# Sequence determinants of a minibinder against a Microbacteriaceae polyketide cyclase/dehydrase and lipid transport protein

## The target surface and the starting design

The binder covers a mixed patch on the target: one face of a helix, the proline- and alanine-rich loop leading into it, and the edges of nearby strands with their connecting loops. The helix offers small and nonpolar side chains interspersed with charged ones, while the loops expose backbone and a few acidic groups. The target is a polyketide cyclase/dehydrase and lipid transport protein from Microbacteriaceae, and the binder is a 90-residue helical minibinder.

All structures and binding outcomes here are computed by a model, not measured. Whether any of these designs binds in reality is unknown.

Target sequence: MIEIARVTRTSTAPGSRFFERWCDLPSHPEWAPSMEYFVLDGPFALGATGRSRAVGGAETRFTVTRVGPGWSYADTTDLDGASLTVLHEAVDGEHGTTVTLTGLLDGDPAAVPGEALRVAFERDLESLTALLESVSPA

Starting binder sequence: MSLREKIREFLEKSRSRDFFRTEEGAKALLEFARESLNLLAKRAAEGKDTREAREAFEKIKKRLEESGREKLVRRFNFPYRFVIFLSLFN

Predicted starting complex, target first:
Amino acid sequence: MIEIARVTRTSTAPGSRFFERWCDLPSHPEWAPSMEYFVLDGPFALGATGRSRAVGGAETRFTVTRVGPGWSYADTTDLDGASLTVLHEAVDGEHGTTVTLTGLLDGDPAAVPGEALRVAFERDLESLTALLESVSPA
Amino acid sequence: MSLREKIREFLEKSRSRDFFRTEEGAKALLEFARESLNLLAKRAAEGKDTREAREAFEKIKKRLEESGREKLVRRFNFPYRFVIFLSLFN
Repeated sequence: MIEIARVTRTSTAPGSRFFERWCDLPSHPEWAPSMEYFVLDGPFALGATGRSRAVGGAETRFTVTRVGPGWSYADTTDLDGASLTVLHEAVDGEHGTTVTLTGLLDGDPAAVPGEALRVAFERDLESLTALLESVSPA
Repeated sequence: MSLREKIREFLEKSRSRDFFRTEEGAKALLEFARESLNLLAKRAAEGKDTREAREAFEKIKKRLEESGREKLVRRFNFPYRFVIFLSLFN
């Protein structure tokens, strides 16, 4: 398993707010516009499975592979000859929340372009952070 | 080699009806996708135009789908999503 992308950002929003949105899988298209849908096969839980589709792509299968209540979530997507794990972490600190997305690839290194994944992480995290920080615009 | 030159070269190689039917062609496709998308991500991050690359990837996807190589199509679909993603924000 190899790290192919990592993005970190600081936010004034608490880590639990990031955790809540990450775990609300069907809502992801509200802040991740490259995603067409996320669908769970059953209730959200560690080990839950589902399907997702990006705009322009085909449907893939994923599994929820980490749930750290209030701060951490991961899913693992089957890419036919490889698997991609996206680790989501939000750690509260003295100077705000540190939010990190990490892409971990197992299998064929050609399956996922790491720099493209990093840009996707930056855009998704930028969008989610802006959403969560705008809750009290006045 | 520039992203435009990579794309042009791959489009010429993949005109052949038999290209996607070989293991060499399949490996070339997946490596082309990874290398070109990494270059395209840098272009998108710099605010540069991504339309030519999107059009090329759409053409390649069509050729691949018409080849009947279902497993290869599935392997290509994940990197292909980044072409769409990168074009939405630049």

On the target, the helix runs through G114–R123 and the loop before it through D108–P113. The binder meets them with two helices. From its helix 2, R34 and L37 lie against A110 and P113, N38 hydrogen bonds through its side chain to the backbone of G114 and E115, and A41 and K42 rest on the start of the target helix. From its helix 4, R74 and R75 form salt bridges with D80 and D108, F78 covers L79 and V112, F82 sits among P113, A116, L117 and A120, and F85 spans S34, V119, A120 and R123.

## F89L

The first variant carries F89L, near the end of binder helix 4. F89 packs against the target's P33, and its backbone hydrogen bonds to R123. The predicted affinity of the F89L variant, set against the current lead, comes out about even, so the starting design remains the lead. L89 now packs on R123 instead. Both side chains are nonpolar, which probably lets either one serve at this edge.

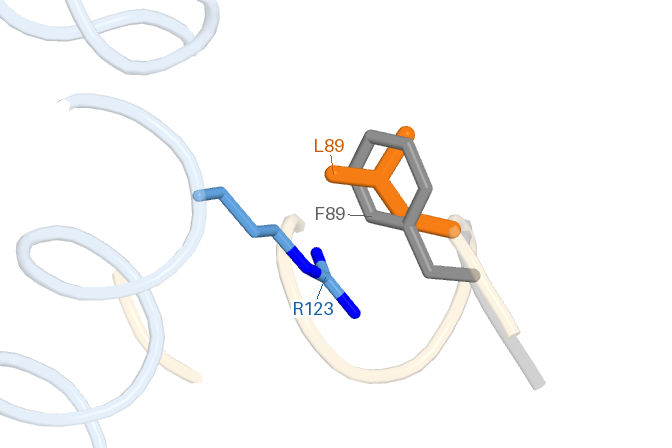
F89L with the old binder laid onto the new pose: the old side chain is gray, the new one orange and the target's R123 blue. Only one of the repeated predictions is pictured each time, with dashes for its possible hydrogen bonds; the description keeps to bonds found in a majority of the models.

## S2T and A45E

This variant combines S2T, in a binder loop, with A45E, on helix 2. S2 has no lasting contact with the target, and A45 only grazes V119. Regarding the target, the S2T/A45E variant is predicted to be a far better binder than the current lead, and both substitutions are carried forward. E45 forms a salt bridge with the target's R118 and packs on V119, while T2 still touches nothing. The opposite charges at E45 and R118 are the likelier source of the gain, although the two substitutions are not tested apart.

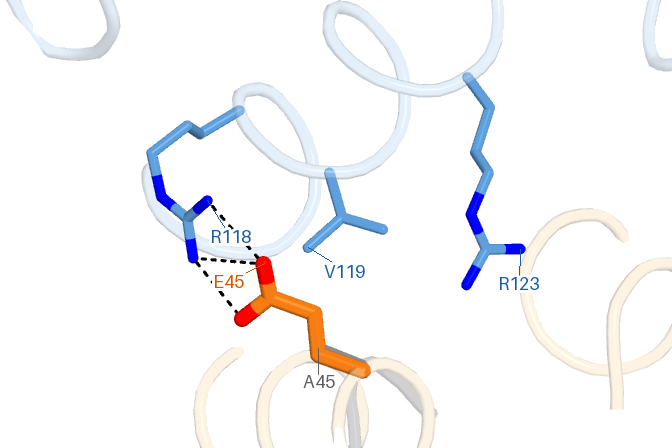
A45E beside the target's R118, V119 and R123.

## F82V, L88V and F89N

Three helix 4 positions change together: F82V, L88V and F89N. F82 packs on P113, A116 and L117, L88 lightly meets P33, and F89 packs on R123. Modeling suggests that, with these substitutions, the binder loses a large part of its affinity for the target; the lead is unchanged. The variant has no reliably placed interface, so its new contacts cannot be read. Valine's smaller bulk at position 82 and asparagine's polarity at position 89 may both contribute, but the trial does not separate them.

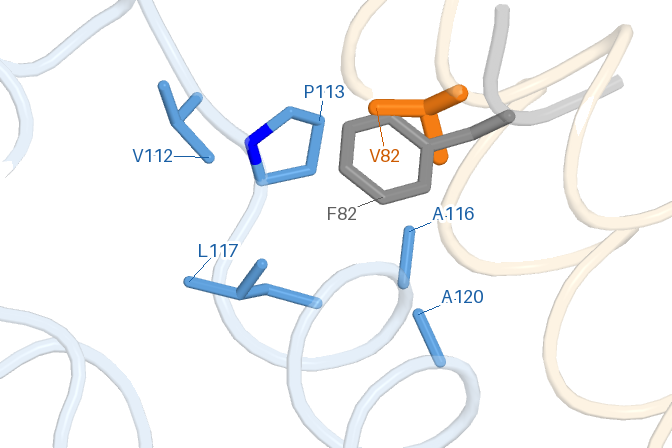
F82V with the target's V112, P113, A116, L117 and A120.

## R34A, R74W and R75L

Here R34A on helix 2 joins R74W and R75L on helix 4. R34 packs on A110 and P113, R74 pairs with D80, and R75 pairs with D108. The predicted affinity of the triple variant, set against the current lead, comes out far behind, and none of the three is kept. The model finds no dependable placement for the new side chains. All three substitutions remove a positive charge, two of them opposite acidic target residues, which is a plausible shared cause.

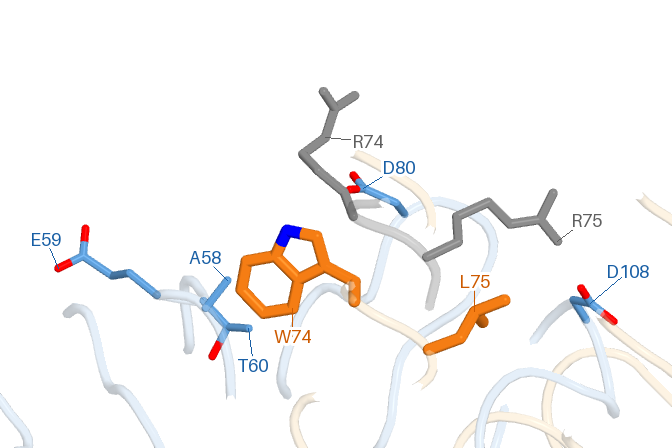
R74W and R75L, with the variant laid onto the earlier design's pose, near the target's A58, E59, T60, D80 and D108.

## F89H

F89H is tested alone in the lead that carries E45. F89 packs on the target's R123. Regarding the target, the F89H variant is predicted to be a far worse binder than the current lead, which stays in place. H89 has only slight contact with R123. Elsewhere, P79 now packs on P113, and E45 comes near E115, which has the same charge. A likely reason is that the more polar histidine makes a poorer cover for R123 than a nonpolar side chain.

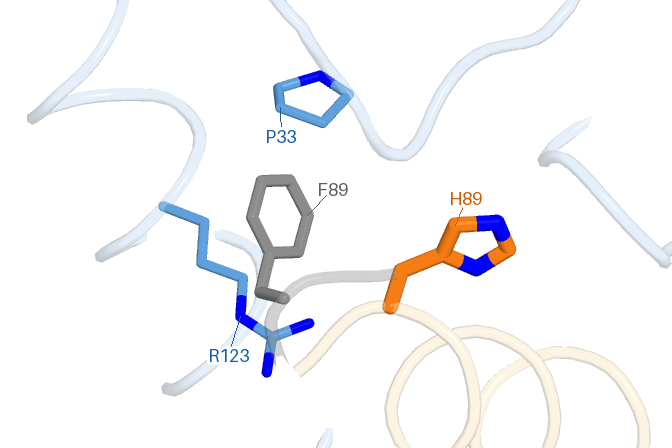
F89H with the target's P33 and R123.

## F82W

F82W enlarges the aromatic side chain that packs on P113, A116 and L117. Modeling suggests that, upon F82W, the binder loses much of its affinity for the target, and F82 is retained. No trustworthy contacts emerge for W82. Tryptophan is bulkier than phenylalanine, so the space between the loop and the target helix may be too tight for it.

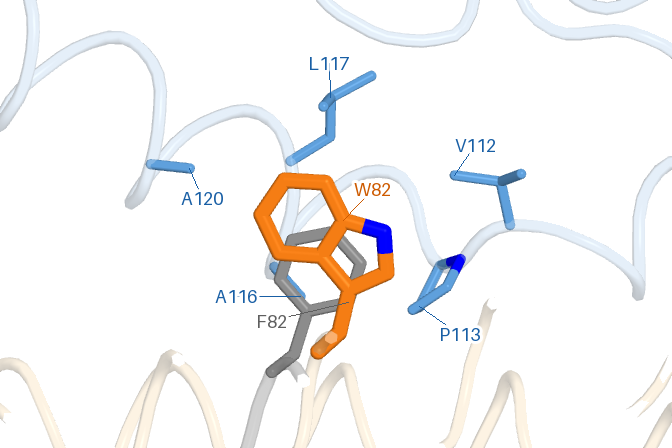
F82W with the target's V112, P113, A116, L117 and A120.

## L30K, E45R and L88H

This variant joins L30K and E45R on helix 2 with L88H on helix 4. L30 lies at the margin of D108 and A110, E45 pairs with R118 and packs on V119, and L88 brushes P33. The predicted affinity of this variant, set against the current lead, comes out far behind, so all three substitutions are dropped. The new interface is not resolved with confidence. E45R places a positive charge where the target already has R118, a probable source of repulsion, but the effects of K30 and H88 cannot be excluded.

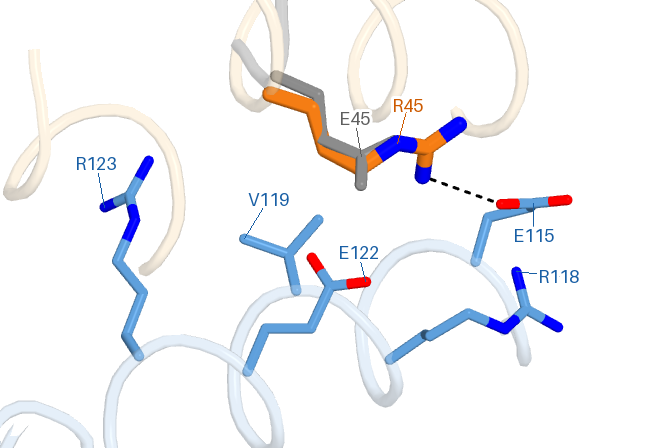
E45R near the target's E115, R118, V119, E122 and R123.

## R34I and L86V

R34I, on helix 2, is paired with L86V, on helix 4. R34 packs on A110 and P113, and L86 packs on V119. Regarding the target, the R34I/L86V variant is predicted to be a far worse binder than the current lead, which is unchanged. Its contacts cannot be assigned with any assurance. Isoleucine gives up the polarity of R34 and valine is smaller than leucine; either could matter, and the pair leaves the question open.

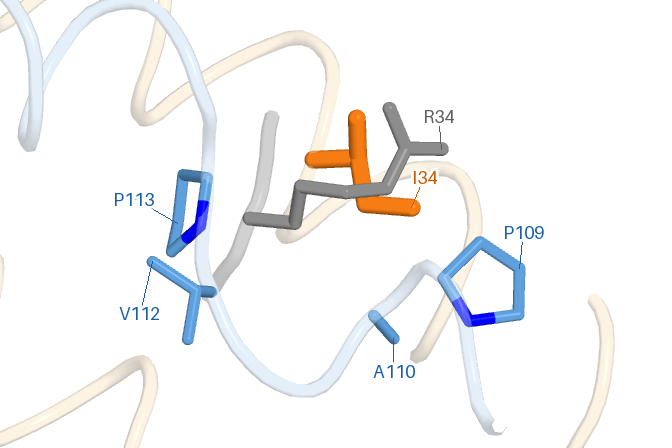
R34I with the target's P109, A110, V112 and P113.

## L37V

L37V trims a nonpolar side chain on helix 2 that packs on P113. Modeling suggests that, upon L37V, the binder roughly retains its affinity for the target, and the lead keeps L37. V37 still packs on P113. Around it, P79 gains contact with P113 and R81 with G56, while N77, I84 and F85 lose their contacts with A58, V55 and V119 respectively. Valine is also nonpolar, which probably explains why the proline contact survives.

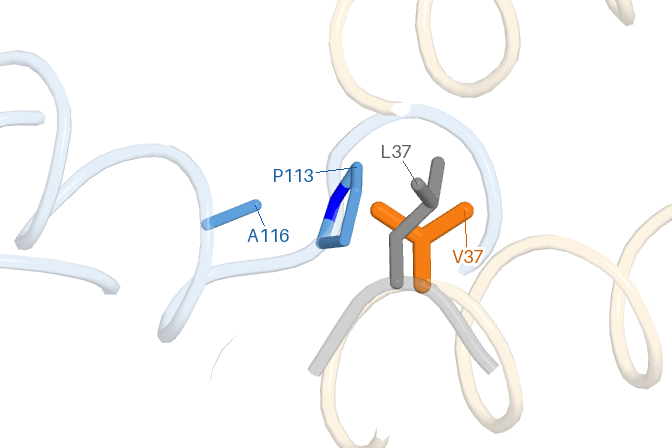
L37V with the target's P113 and A116.

## R81L

R81L replaces a charged helix 4 residue that packs on A54, at the edge of a target strand. The predicted affinity of the R81L variant, set against the current lead, comes out far behind, and R81 stays. The model offers no secure position for L81. Leucine lacks arginine's charge and its capacity for hydrogen bonds, which this polar loop-and-strand edge may require.

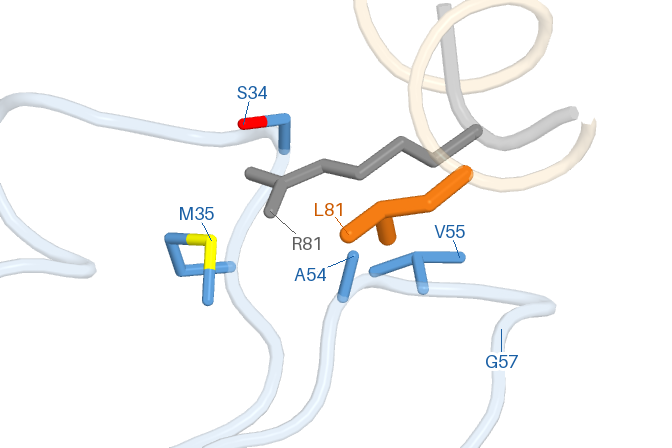
R81L with the target's S34, M35, A54, V55 and G57.

## F89L in the lead carrying T2 and E45

F89L returns, now in a binder that also carries T2 and E45. F89 packs on R123. Regarding the target, the F89L variant is predicted to be a better binder than the current lead, and L89 is carried forward. L89 packs on R123 just as F89 does. The contacts therefore do not explain the gain, nor why the same substitution comes out even in the starting design.

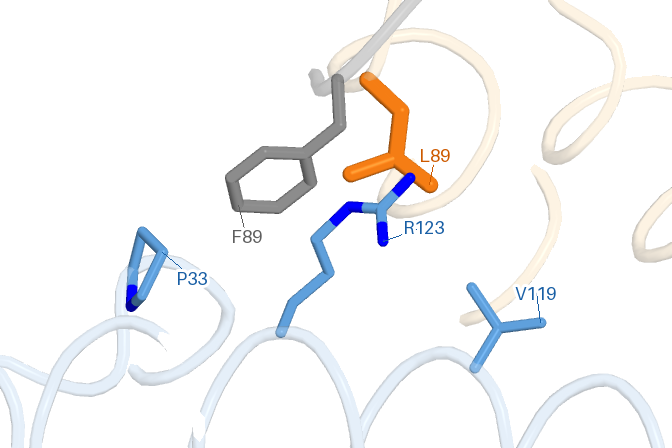
F89L with the target's P33, V119 and R123.

## R34N

R34N shortens the helix 2 side chain that packs on A110 and P113. Modeling suggests that, upon R34N, the binder keeps about the same affinity for the target, and R34 remains in the lead. The N34 side chain hydrogen bonds to the backbone of A110 and V112 and still packs on A110, but it no longer covers P113. The new polar contacts may roughly offset the packing lost with the smaller side chain.

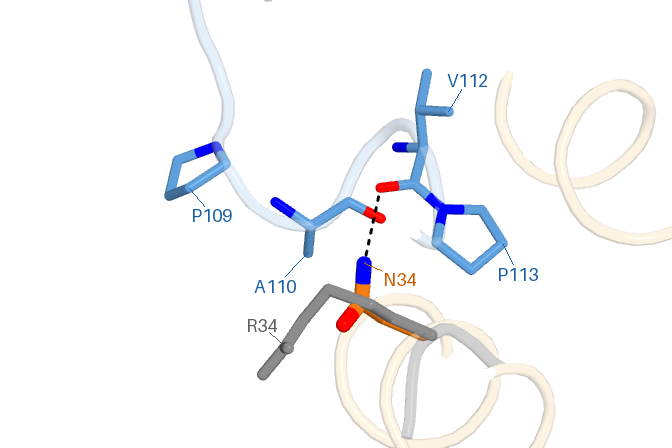
R34N with the target's P109, A110, V112 and P113.

## L30I, R75M and R81I

L30I on helix 2 is combined with R75M and R81I on helix 4. L30 skims D108 and A110. R75 packs on D80 and forms a salt bridge with D108, while R81 hydrogen bonds to S34 and packs on A54. The predicted affinity of this variant, set against the current lead, comes out far behind, and the lead is unchanged. Its interface is too uncertain to describe. Two positive charges disappear, one of them opposite D108, which is a reasonable but unseparated explanation.

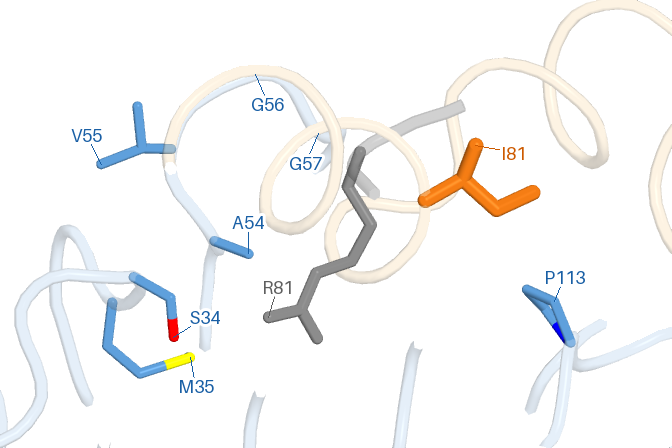
R81I, with the variant laid onto the earlier design's pose, near the target's S34, M35, A54, V55, G56, G57 and P113.

## E31R, L37V and P79L

This variant brings together E31R and L37V on helix 2 and P79L on helix 4. E31 lightly meets A110, L37 packs on P113, and P79 has marginal contact with A111 and P113. Regarding the target, the triple variant is predicted to be a better binder than the current lead, and all three substitutions are carried forward. L79 packs on V112 and P113, V37 holds its place on P113, and R31 remains peripheral. R34 also reaches the backbone of P109 with a side-chain hydrogen bond and packs on V112. F78 trades L84 for T60, while N77 and L86 lose their contacts with A58 and V119. The added nonpolar packing from L79 is a likely contributor, but the gain belongs to the combination.

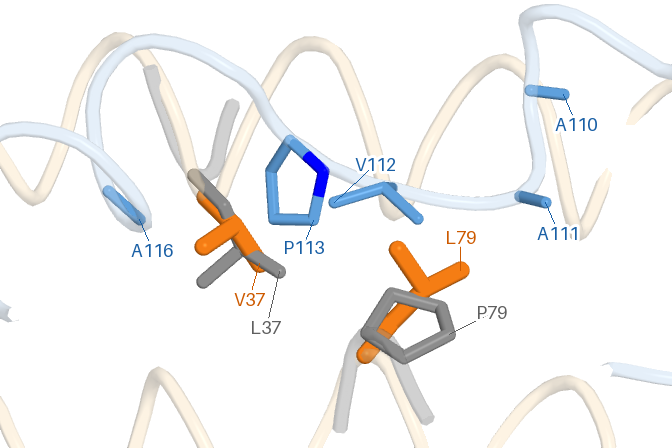
P79L and L37V with the target's A110, A111, V112, P113 and A116.

## E45D, L86F and L89Q

E45D on helix 2 accompanies L86F and L89Q on helix 4. E45 pairs with R118 and packs on V119, though it also lies near the like-charged E122. L86 lightly touches A116 and V119, and L89 packs on R123. Modeling suggests that, with these substitutions, the binder loses a large share of its affinity for the target, and none is kept. D45 still pairs with R118 but now lies near both E115 and E122, F86 packs on A116 and V119, and Q89 barely reaches P33 and R123. R34 loses its contacts with P109, V112 and P113. The weaker cover from polar Q89 is one possible cause; the extra contact from F86 evidently does not compensate.

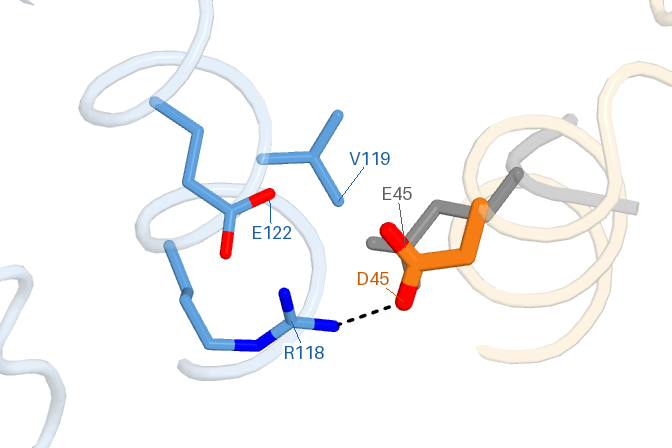
E45D with the target's R118, V119 and E122.

## L30E, R75K and F85Q

L30E on helix 2 is joined by R75K and F85Q on helix 4. L30 is peripheral to A110, R75 packs on D80 and D108 and pairs with D108, and F85 packs on S34, V119, A120 and R123. The predicted affinity of this variant, set against the current lead, comes out far behind, so the lead stands. E30 lies near D108, which shares its charge; K75 keeps only faint contact with D80 and D108; and Q85 packs on S34 alone. The loss of a large aromatic side chain at position 85 is a likely factor, alongside the repulsion at E30, but neither is isolated.

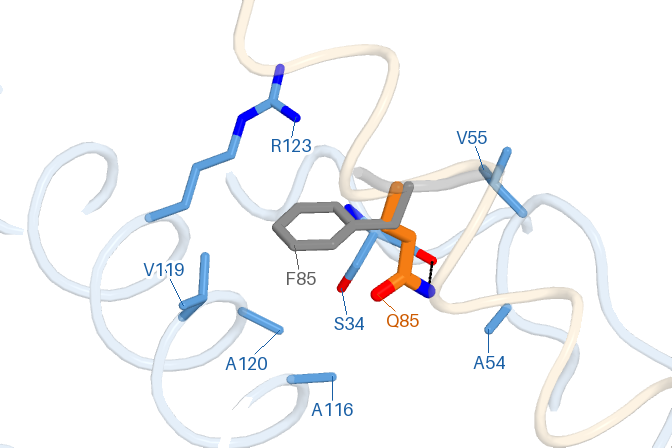
F85Q with the target's S34, A54, V55, A116, V119, A120 and R123.

## E58K

E58K reverses a charge on binder helix 3, where E58 makes no lasting contact with the target. Regarding the target, the E58K variant is predicted to be about as good a binder as the current lead, which keeps E58. K58 makes no contact either, although N77 gains packing on G57. The position's distance from the target probably accounts for the small effect.

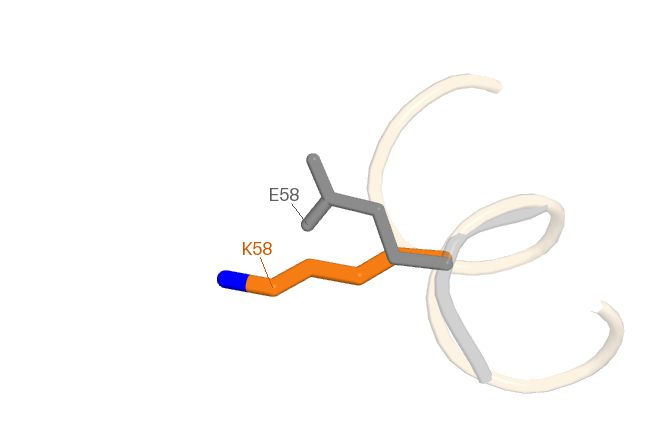
E58K on the binder, with no target residue close enough to be drawn.

## N38G, L79Q and I84A

N38G on helix 2 is combined with L79Q and I84A on helix 4. N38 packs on P113 and E115, and its side chain hydrogen bonds to the backbone of G114 and E115. L79 packs on V112 and P113, and I84 on V55. Modeling suggests that, with these substitutions, the binder loses much of its affinity for the target, and the lead is unchanged. G38 barely meets E115, Q79 hydrogen bonds to the backbone of A110, and A84 packs on G56. Glycine has no side chain with which to replace the hydrogen bonds of N38, a probable part of the loss, though the other two substitutions may share in it.

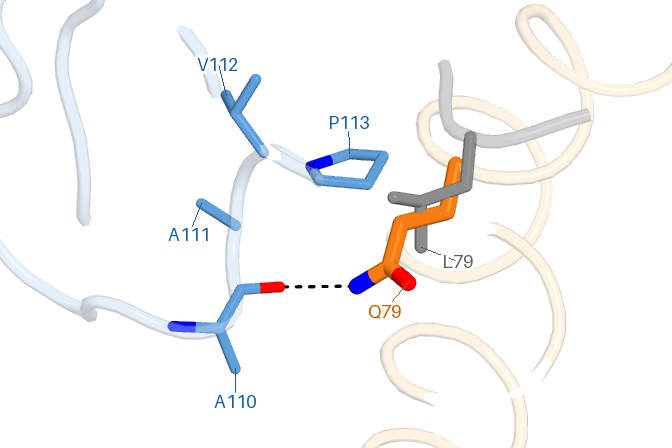
L79Q with the target's A110, A111, V112 and P113.

## R34N, R75K and F78Y

R34N on helix 2 is combined with R75K and F78Y on helix 4. R34 hydrogen bonds to the backbone of P109 and packs on A110, V112 and P113. R75 packs on D80 and D108 and pairs with D108, while F78 packs on T60, L79 and V112. The predicted affinity of this variant, set against the current lead, comes out ahead, and all three substitutions are carried forward. N34 hydrogen bonds to the backbone of A110 and V112, K75 shifts its salt bridge to D80, and Y78 keeps the packing of F78. R74 gives up D80 and packs on A58. The retained positive charge at K75 and the retained aromatic ring at Y78 suit their surroundings, but the source of the gain is not isolated.

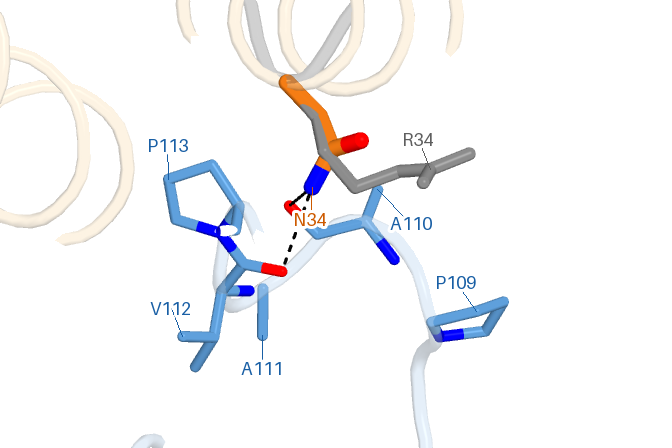
R34N with the target's P109, A110, A111, V112 and P113.

## The best design

This last variant is the overall best, and it is predicted to bind far better than the starting design. It carries S2T, E31R, R34N, L37V, A45E, R75K, F78Y, P79L and F89L.

Final binder sequence: MTLREKIREFLEKSRSRDFFRTEEGAKALLRFANESVNLLAKRAEEGKDTREAREAFEKIKKRLEESGREKLVRKFNYLYRFVIFLSLLN

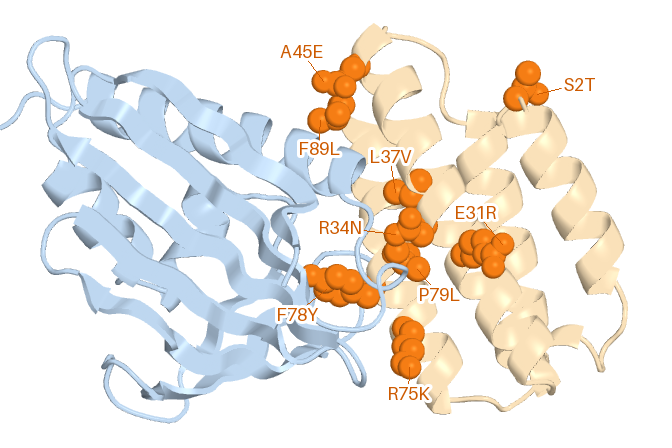
The whole complex, with the target pale blue, the binder pale orange and the side chains that differ from the starting design shown as orange spheres.

## What this target wants from a binder

The predictions favor a nonpolar core against P113 and the target helix. Position 82 carries much of it and favors phenylalanine: tryptophan alone is predicted to be far worse, and valine appears only in a far weaker combination. Position 85 likely needs its large aromatic ring, though glutamine is tested only in company. Position 37 accepts leucine or valine, and leucine at 79 belongs to a favorable combination. At position 89, the predictions favor leucine, with phenylalanine next; histidine alone is far worse, and asparagine and glutamine occur only in variants that fall far behind.

Around that core, charge should complement the target. Glutamate at 45 faces R118, while arginine there accompanies a large predicted loss. Position 75, near D80 and D108, appears to want a positive charge: lysine occurs in both a losing and a winning combination, whereas leucine and methionine occur only in losing ones. Arginine at 81 is strongly favored over leucine.

Polar side chains also help where the target exposes backbone. N38 serves G114 and E115, and either arginine or asparagine suits position 34, while alanine and isoleucine there appear only in weak combinations.

The predictions therefore advise against polar replacements at the nonpolar contacts, changes of bulk at position 82, and the loss of positive charge near the acidic loops. Position 58, away from the interface, appears tolerant of change.